Engineer: What is the target, and where does the binder sit?

Analyst: It is serine/threonine-protein kinase B from Clostridium, possibly just one domain. The site is a stretch of loops mixing aromatic and aliphatic side chains with polar and charged ones.

Engineer: Here is the target sequence: MVELSKILRPKLGKLLQNDNINHELINERYLANTLIQNINLDCINEEKIEIRECHFVNVTFNECSFKNVDFLDVVFENCDLSNLDFSEGSIHRVEFKACKLIGTNFSEGNLQNVLFEETLGRYLNFGYSKMKNVNFKQCNIQGSIFLGCDLKNVGFKGCDISNSEFTNTPLKTIDFSDSDISQVILTGTELKGAIVSPMQALDLARLLGVVIK

And here is the starting minibinder: NKEEIKKRIKRLKRQIYIYEIYIRILVKVVKEGGTEKDVKTLKIYKEKLEETIIELIEVEKLL

The predicted pose of the binder on its target:
Amino acid sequence: MVELSKILRPKLGKLLQNDNINHELINERYLANTLIQNINLDCINEEKIEIRECHFVNVTFNECSFKNVDFLDVVFENCDLSNLDFSEGSIHRVEFKACKLIGTNFSEGNLQNVLFEETLGRYLNFGYSKMKNVNFKQCNIQGSIFLGCDLKNVGFKGCDISNSEFTNTPLKTIDFSDSDISQVILTGTELKGAIVSPMQALDLARLLGVVIK
Amino acid sequence: NKEEIKKRIKRLKRQIYIYEIYIRILVKVVKEGGTEKDVKTLKIYKEKLEETIIELIEVEKLL
């Protein structure tokens, strides 16, 4: 049983309603101290949006792109963020709870104190990202890209990570024993210091070309 | 401004490599009984790959 380390959580103060969410995101590129619930946001393509102390509940983002986003103290709950582009973003003290993140792009980003919990994140893109104090809990992140990452204190508990790419990402100290890592893609050197179960060790050896009878 | 062009080329090459990985994964998923959503996702990444290659070629001409 994997025990996840504690990470810093979003600090949310009083949250107000705002009827001008589109205006704030498009014209001001800034949103703060807001509860956003039960809406669809469509075709917003803006760079360098700052979002601070916000709680999104049951929000769907359709065909949106938020490159270089700056999140601080944000909670997404029961949201559909699929295919959203957060590349090159700065994501600090954020929680994604019961979200859909299918194909969501976090590449070349900096993630610190981030929780992904009970989230459907097949084909997530973390390529070339830096992560510090990031936990994945009970997530489906099959076929995800962790190519060329810098991972510090990253935990996986009860996750499906099968068919995911870890090439050029050192995995030292990461405990995979409670997660599915079937058919992961890596060269082998990444595994130095990774913690796996005996059966996972056999599967990894097979993937690296060891013949097991 | 050559350094900015070189940085852009590096990012485009990284994007191409990532799209190629996704295509490999999704081709496998589709062959093994993937859904209509998986097929649509595969088409999207193939389109993204083509567009990114064209952009890379154009940016490289600036050097």

How does it engage the site?

Analyst: Mostly through helix 1, with some help from helix 2. The binder has 63 residues, and every target residue we discuss is numbered above that. All structures and binding effects here are computed, so treat them as plausible estimates rather than measurements.

Engineer: The first step is Arg11Ala, in helix 1. The arginine rests against the target's Glu108. What happens?

Analyst: The swap is expected to reduce affinity, so the start remains the running best. The variant has no reliable placement; losing a positive charge beside an acid may be why.

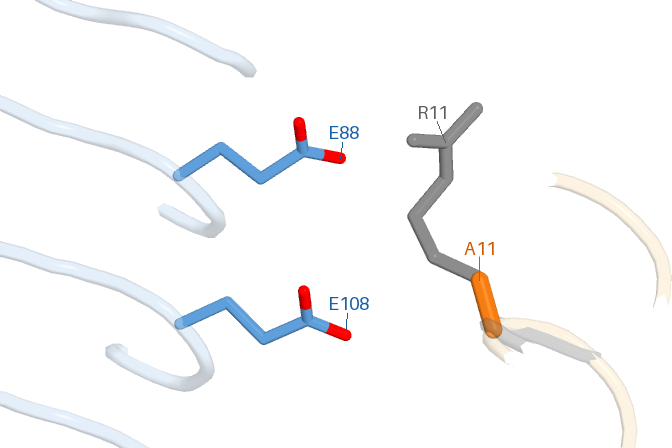
Arg11Ala overlaid on the earlier pose near Glu88 and Glu108, with the old side chain gray, the new one orange and target residues blue. Each close-up shows one of several predicted models, with close polar atoms joined by dashes; some don't hold up in repeat predictions, and the text doesn't count them.

Engineer: What about Thr41Gln, in helix 2? The threonine has no lasting contact.

Analyst: A large predicted gain makes this the running best. Gln41 hydrogen-bonds to the target's Asn83 and lies against Tyr123, probably thanks to its longer reach. The binder's Tyr45 also gains a hydrogen bond to Tyr123's backbone.

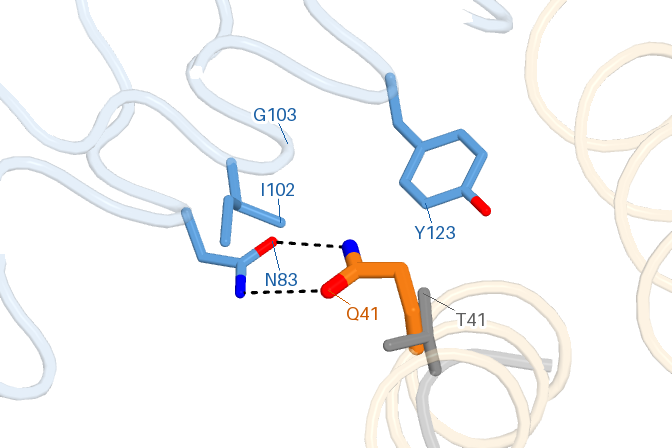
Thr41Gln with target residues Asn83, Ile102 and Tyr123.

Engineer: And Ile18Trp/Gln41Phe? Ile18, in helix 1, nestles against the target's Asn125, Tyr128 and Ile145, while Gln41 meets Asn83 and Tyr123.

Analyst: The predicted loss is large, and no dependable pose emerges. Tryptophan may be too bulky, and phenylalanine cannot make glutamine's hydrogen bond, but their effects are not separated.

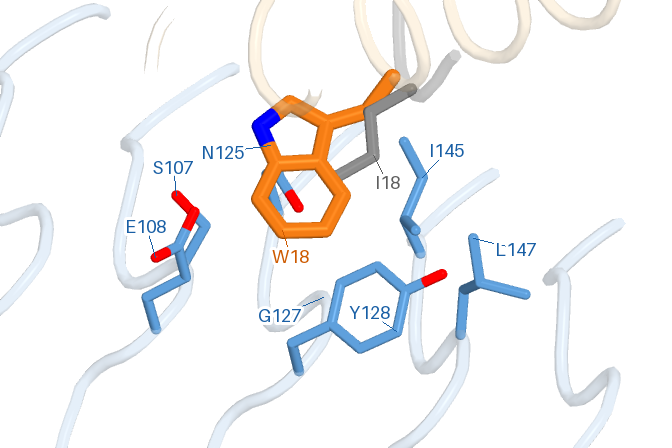
Ile18Trp with target residues Asn125, Tyr128 and Ile145.

Engineer: Next is Lys37Glu/Tyr45Asn, in helix 2. Lys37 sits near the target's Lys100; Tyr45 touches Tyr123 and bonds to its backbone.

Analyst: This pair is expected to enhance affinity, and both swaps carry forward. Glu37 and Gln41 now touch the target's Ile102, while Asn45 has no stable partner. Relieving repulsion between the lysines may outweigh the lost tyrosine contacts, though neither swap is isolated.

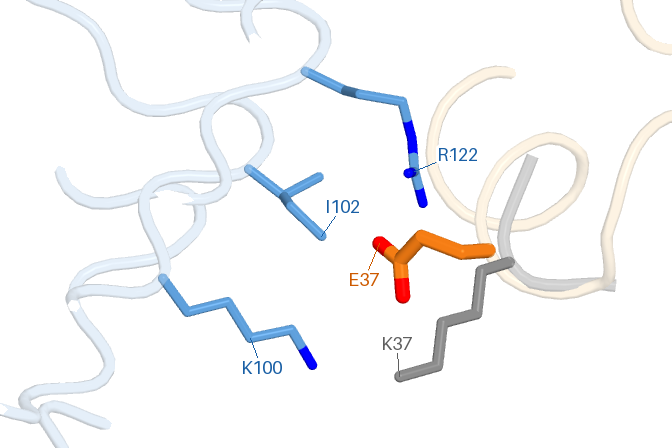
Lys37Glu with target residues Lys100, Ile102 and Arg122.

Engineer: How about Arg11Glu/Ile44Thr? Arg11 now forms salt bridges with the target's Glu88 and Glu108; Ile44, in helix 2, grazes Asn83.

Analyst: They are expected to reduce affinity sharply. Glu11 puts a negative charge beside Glu88, and Thr44 makes no lasting contact. Charge reversal is the likelier cause, given the earlier loss with alanine, although Thr44 may contribute.

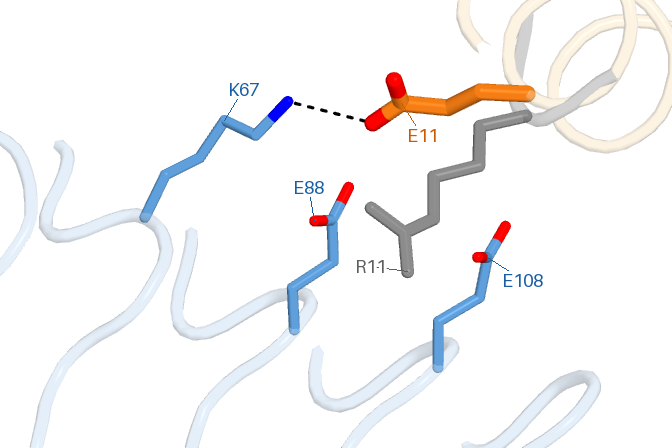
Arg11Glu with target residues Glu88 and Glu108.

Engineer: Then Arg14Lys/Gln41Ser? In helix 1, Arg14 makes a salt bridge to the target's Glu108 and leans on Tyr128. Gln41 contacts Asn83, Ile102 and Tyr123.

Analyst: That gives a large predicted loss. Lys14 keeps Tyr128 but loses the salt bridge, and Ser41 only brushes Tyr123. Either could be costly, despite a new hydrogen bond from the binder's Lys28 to Gln183.

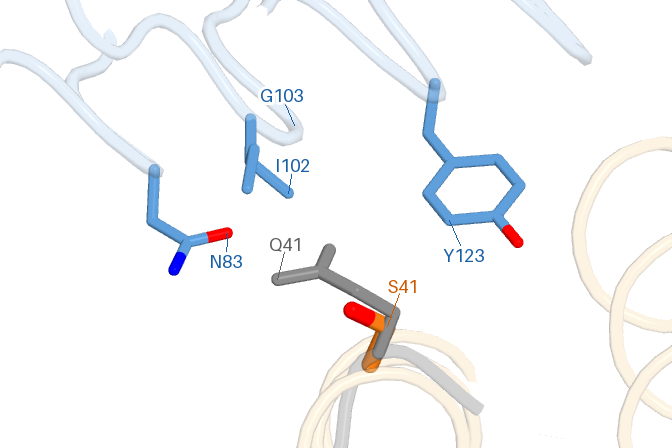
Gln41Ser, from the paired swaps, with target residues Asn83, Ile102 and Tyr123.

Engineer: What does Gln41Ser do alone, starting from those same contacts?

Analyst: It too is expected to reduce affinity greatly. Serine skims Tyr123 and seems too short to reach Asn83 or Ile102. That could account for the previous result, leaving the cost of Arg14Lys unknown.

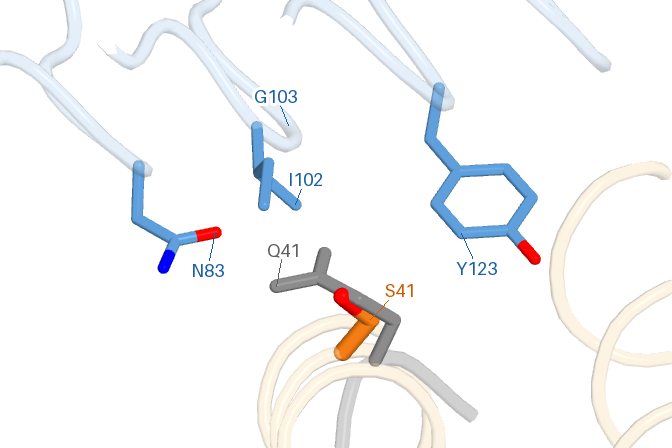
Gln41Ser with target residues Asn83, Ile102 and Tyr123.

Engineer: And Gln41Glu, replacing the same glutamine?

Analyst: Predicted affinity holds about level, so Gln41 stays. Glutamate keeps the Asn83 hydrogen bond and touches Ile102 and Tyr123, suggesting that length and a hydrogen-bonding tip are what count. The binder's Glu37 also gains a salt bridge to Lys100.

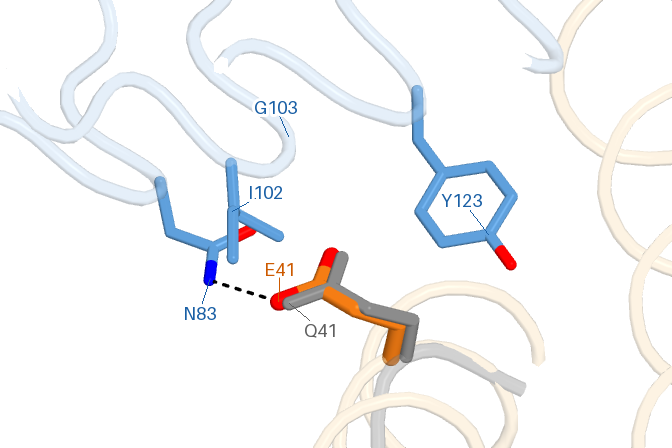
Gln41Glu with target residues Asn83, Ile102 and Tyr123.

Engineer: What about Tyr22Leu, in helix 1? The tyrosine hydrogen-bonds to the target's backbone at Tyr123, Leu124 and Asn125, and presses against Tyr123, Asn125 and Ile145.

Analyst: It brings a predicted gain and becomes the running best. Leu22 touches Tyr123 and Ile145 without those bonds. Elsewhere, the binder's Gln15 bonds to Ser107, Ile18 meets Gly127 and Ile25 meets Gly143. Perhaps the smaller side chain lets the helix settle closer.

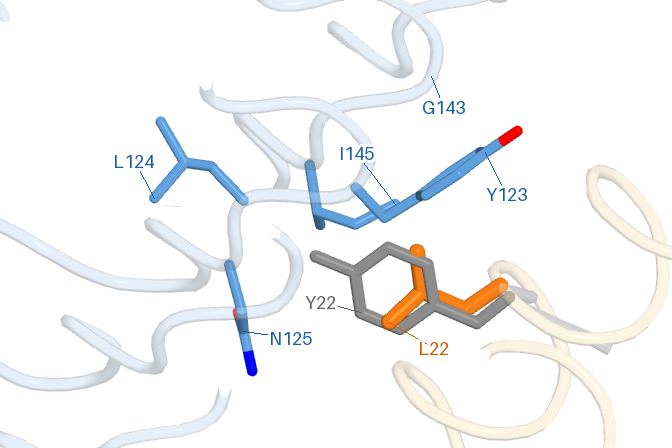
Tyr22Leu with target residues Tyr123, Asn125 and Ile145.

Engineer: Next is Tyr17Lys/Ile21Asn, on the same helix. Tyr17 rests on the target's Leu147, and Ile21 on Ile145 and Glu165.

Analyst: A large loss is predicted, with no trustworthy placement. The more polar side chains probably give up hydrophobic packing, but neither can be blamed alone.

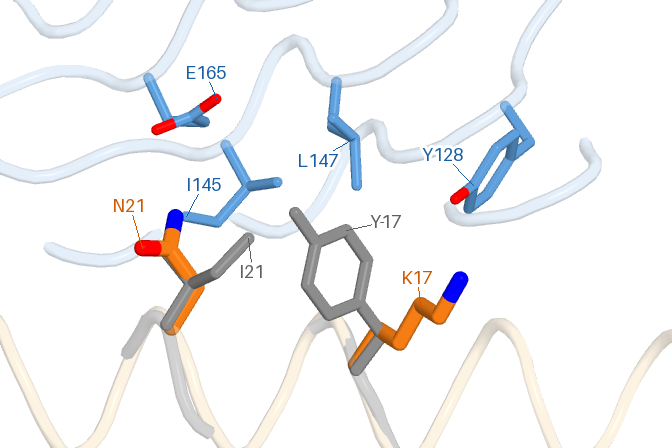
Tyr17Lys/Ile21Asn overlaid on the earlier pose, with target residues Ile145, Leu147 and Glu165.

Engineer: And Gln15Ala, where helix 1 hydrogen-bonds to the target's Ser107?

Analyst: Expected affinity is essentially unchanged, and Gln15 stays. Alanine makes no lasting contact, so that bond apparently adds little.

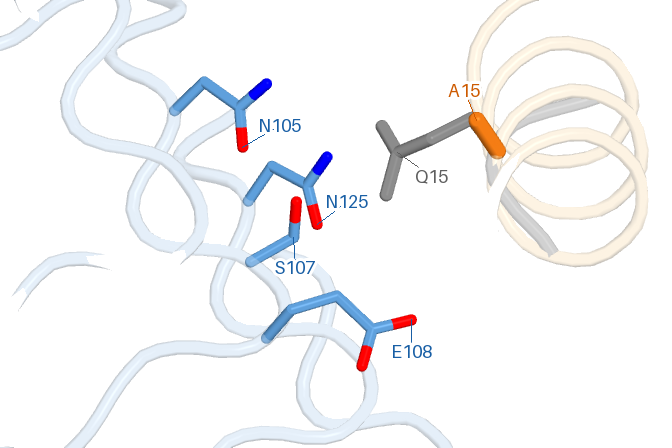
Gln15Ala with target residues Ser107 and Asn125.

Engineer: How does Glu37Val fare? The glutamate lies against the target's Ile102.

Analyst: The prediction is neutral, so Glu37 remains. Valine also touches Ile102, suggesting that negative charge is optional here. The binder's Gln15 and Lys28 gain hydrogen bonds to Asn125 and Asn163, and Ile44 meets Asn83, without evident benefit.

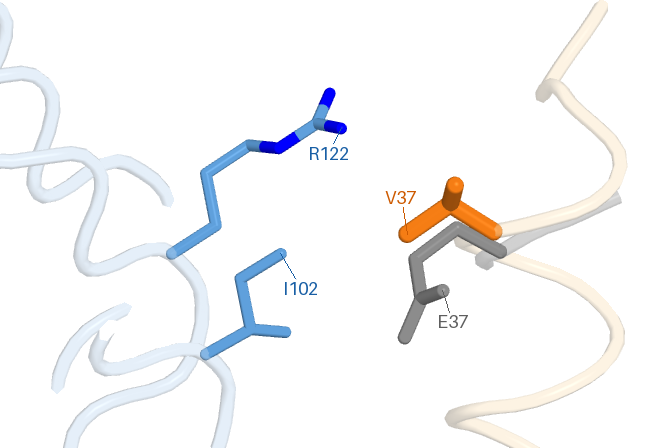
Glu37Val with target residues Ile102 and Arg122.

Engineer: Then Ile18Trp/Ile21His? Ile18 contacts the target's Asn125, Gly127, Tyr128 and Ile145; Ile21 contacts Ile145 and Glu165.

Analyst: Together they are expected to reduce affinity greatly. His21 keeps its neighbors and adds a hydrogen bond to Glu165, but Trp18 loses Gly127 and Tyr128. The binder's Gln15 also loses Ser107, and Ile25 leaves Gly143 and Ile185. Added bulk at either position may lift the helix.

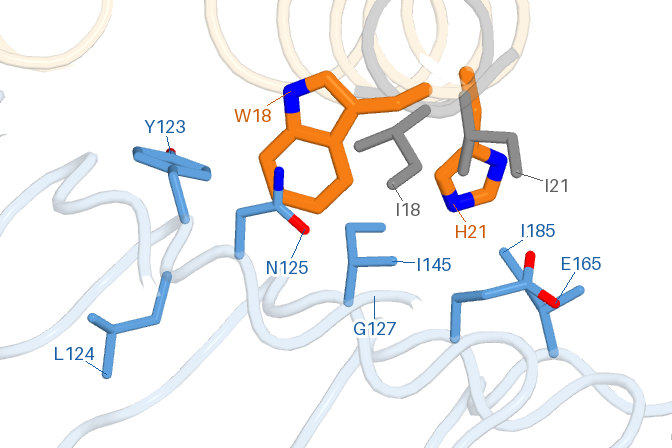
Ile18Trp/Ile21His with target residues Asn125, Ile145 and Glu165.

Engineer: What of Glu37Asp, shortening the side chain that touches the target's Ile102?

Analyst: Little changes in predicted affinity, and the running best stands. Aspartate has no stable contact, so touching Ile102 from here seems dispensable.

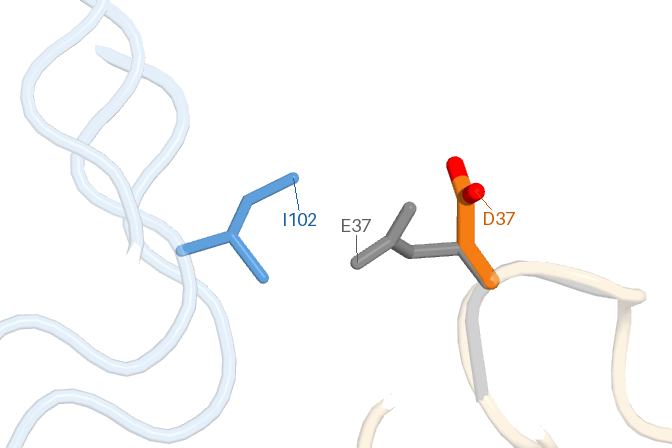
Glu37Asp with target residue Ile102.

Engineer: And Leu26Phe, in helix 1? The leucine sits against the target's Tyr123.

Analyst: This step carries a large predicted loss. Phenylalanine still touches Tyr123, while the binder's Ile25 loses Ile185. The ring may crowd the fit, but the contacts hardly explain so large an effect.

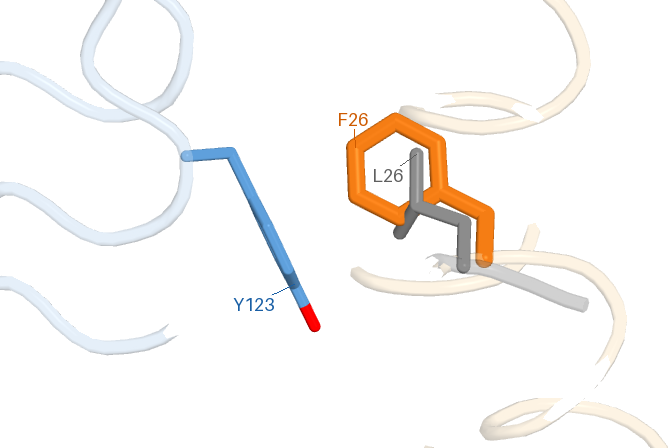
Leu26Phe with target residue Tyr123.

Engineer: What about Tyr17Glu/Glu37Val? The old residues touch the target's Leu147 and Ile102, respectively.

Analyst: No real change is predicted, and neither swap is kept. Both contacts persist, and Glu17 adds a hydrogen bond to the target's Tyr128. Since Glu37Val alone is neutral, position 17 apparently needs no ring.

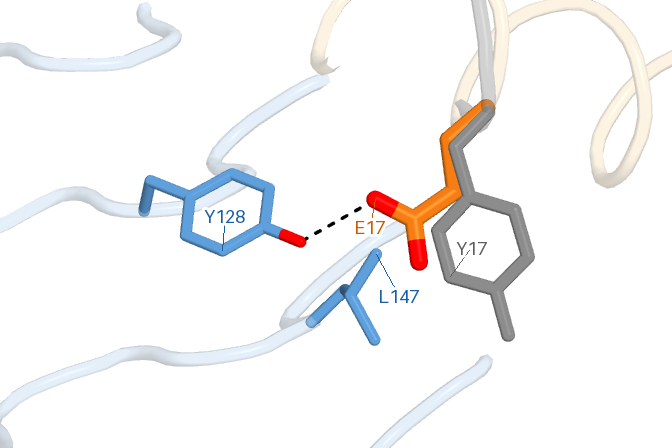
Tyr17Glu with target residues Tyr128 and Leu147.

Engineer: And Lys28Ser, in helix 1? The lysine just brushes the target's Asn163 and Gln183.

Analyst: Computed affinity stays about the same, so Lys28 remains. Serine has no lasting partner, and those glancing contacts probably matter little.

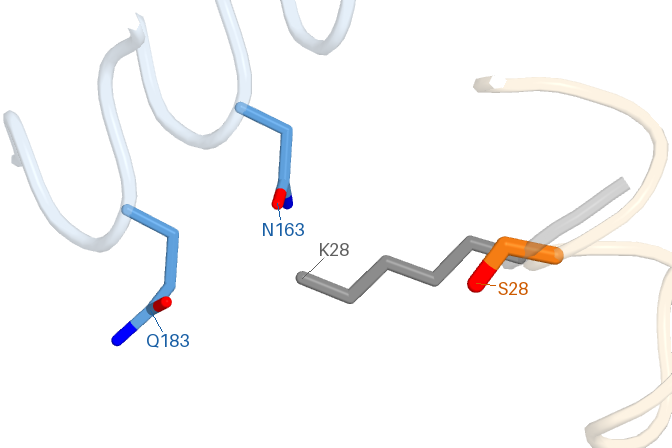
Lys28Ser with target residues Asn163 and Gln183.

Engineer: Which design is best overall?

Analyst: The one carrying Tyr22Leu/Lys37Glu/Thr41Gln/Tyr45Asn, with a large predicted gain over the start and a confidently modelled interface. Its sequence is: NKEEIKKRIKRLKRQIYIYEILIRILVKVVKEGGTEEDVKQLKINKEKLEETIIELIEVEKLL

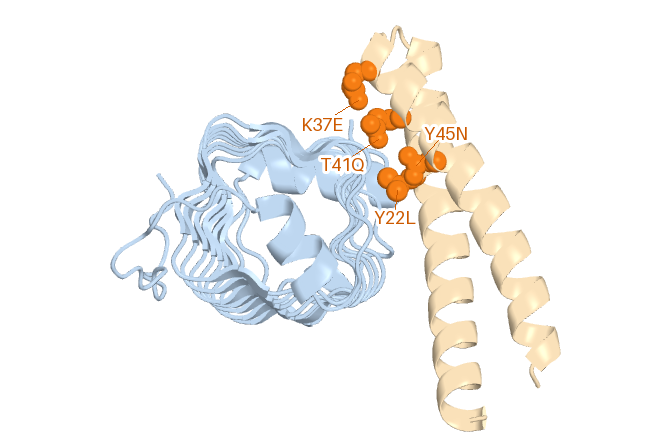
The final complex, with the target pale blue, the binder pale orange and side chains that differ from the start as orange spheres.

Engineer: So what does this target want from a binder?

Analyst: The predictions favor an aliphatic face on helix 1: Ile18, Ile21, Leu22, Ile25 and Leu26, covering the target around Tyr123, Tyr128, Ile145 and Ile185. Leucine is preferred to the rings tried at 22 and 26. They also favor positive Arg11 beside the target's Glu88 and Glu108. The binder's Arg14 and Asp38 form salt bridges to Glu108 and Arg122, though neither is tested alone.

On helix 2, position 41 wants glutamine or glutamate, long enough to hydrogen-bond to Asn83. Binder positions 15, 17, 28 and 37 look more tolerant.

The predictions argue against shortening residue 41 or removing the positive charge at 11. Paired swaps also suggest, less certainly, avoiding tryptophan at 18, polar residues at 21 and lysine at 37, next to the target's Lys100.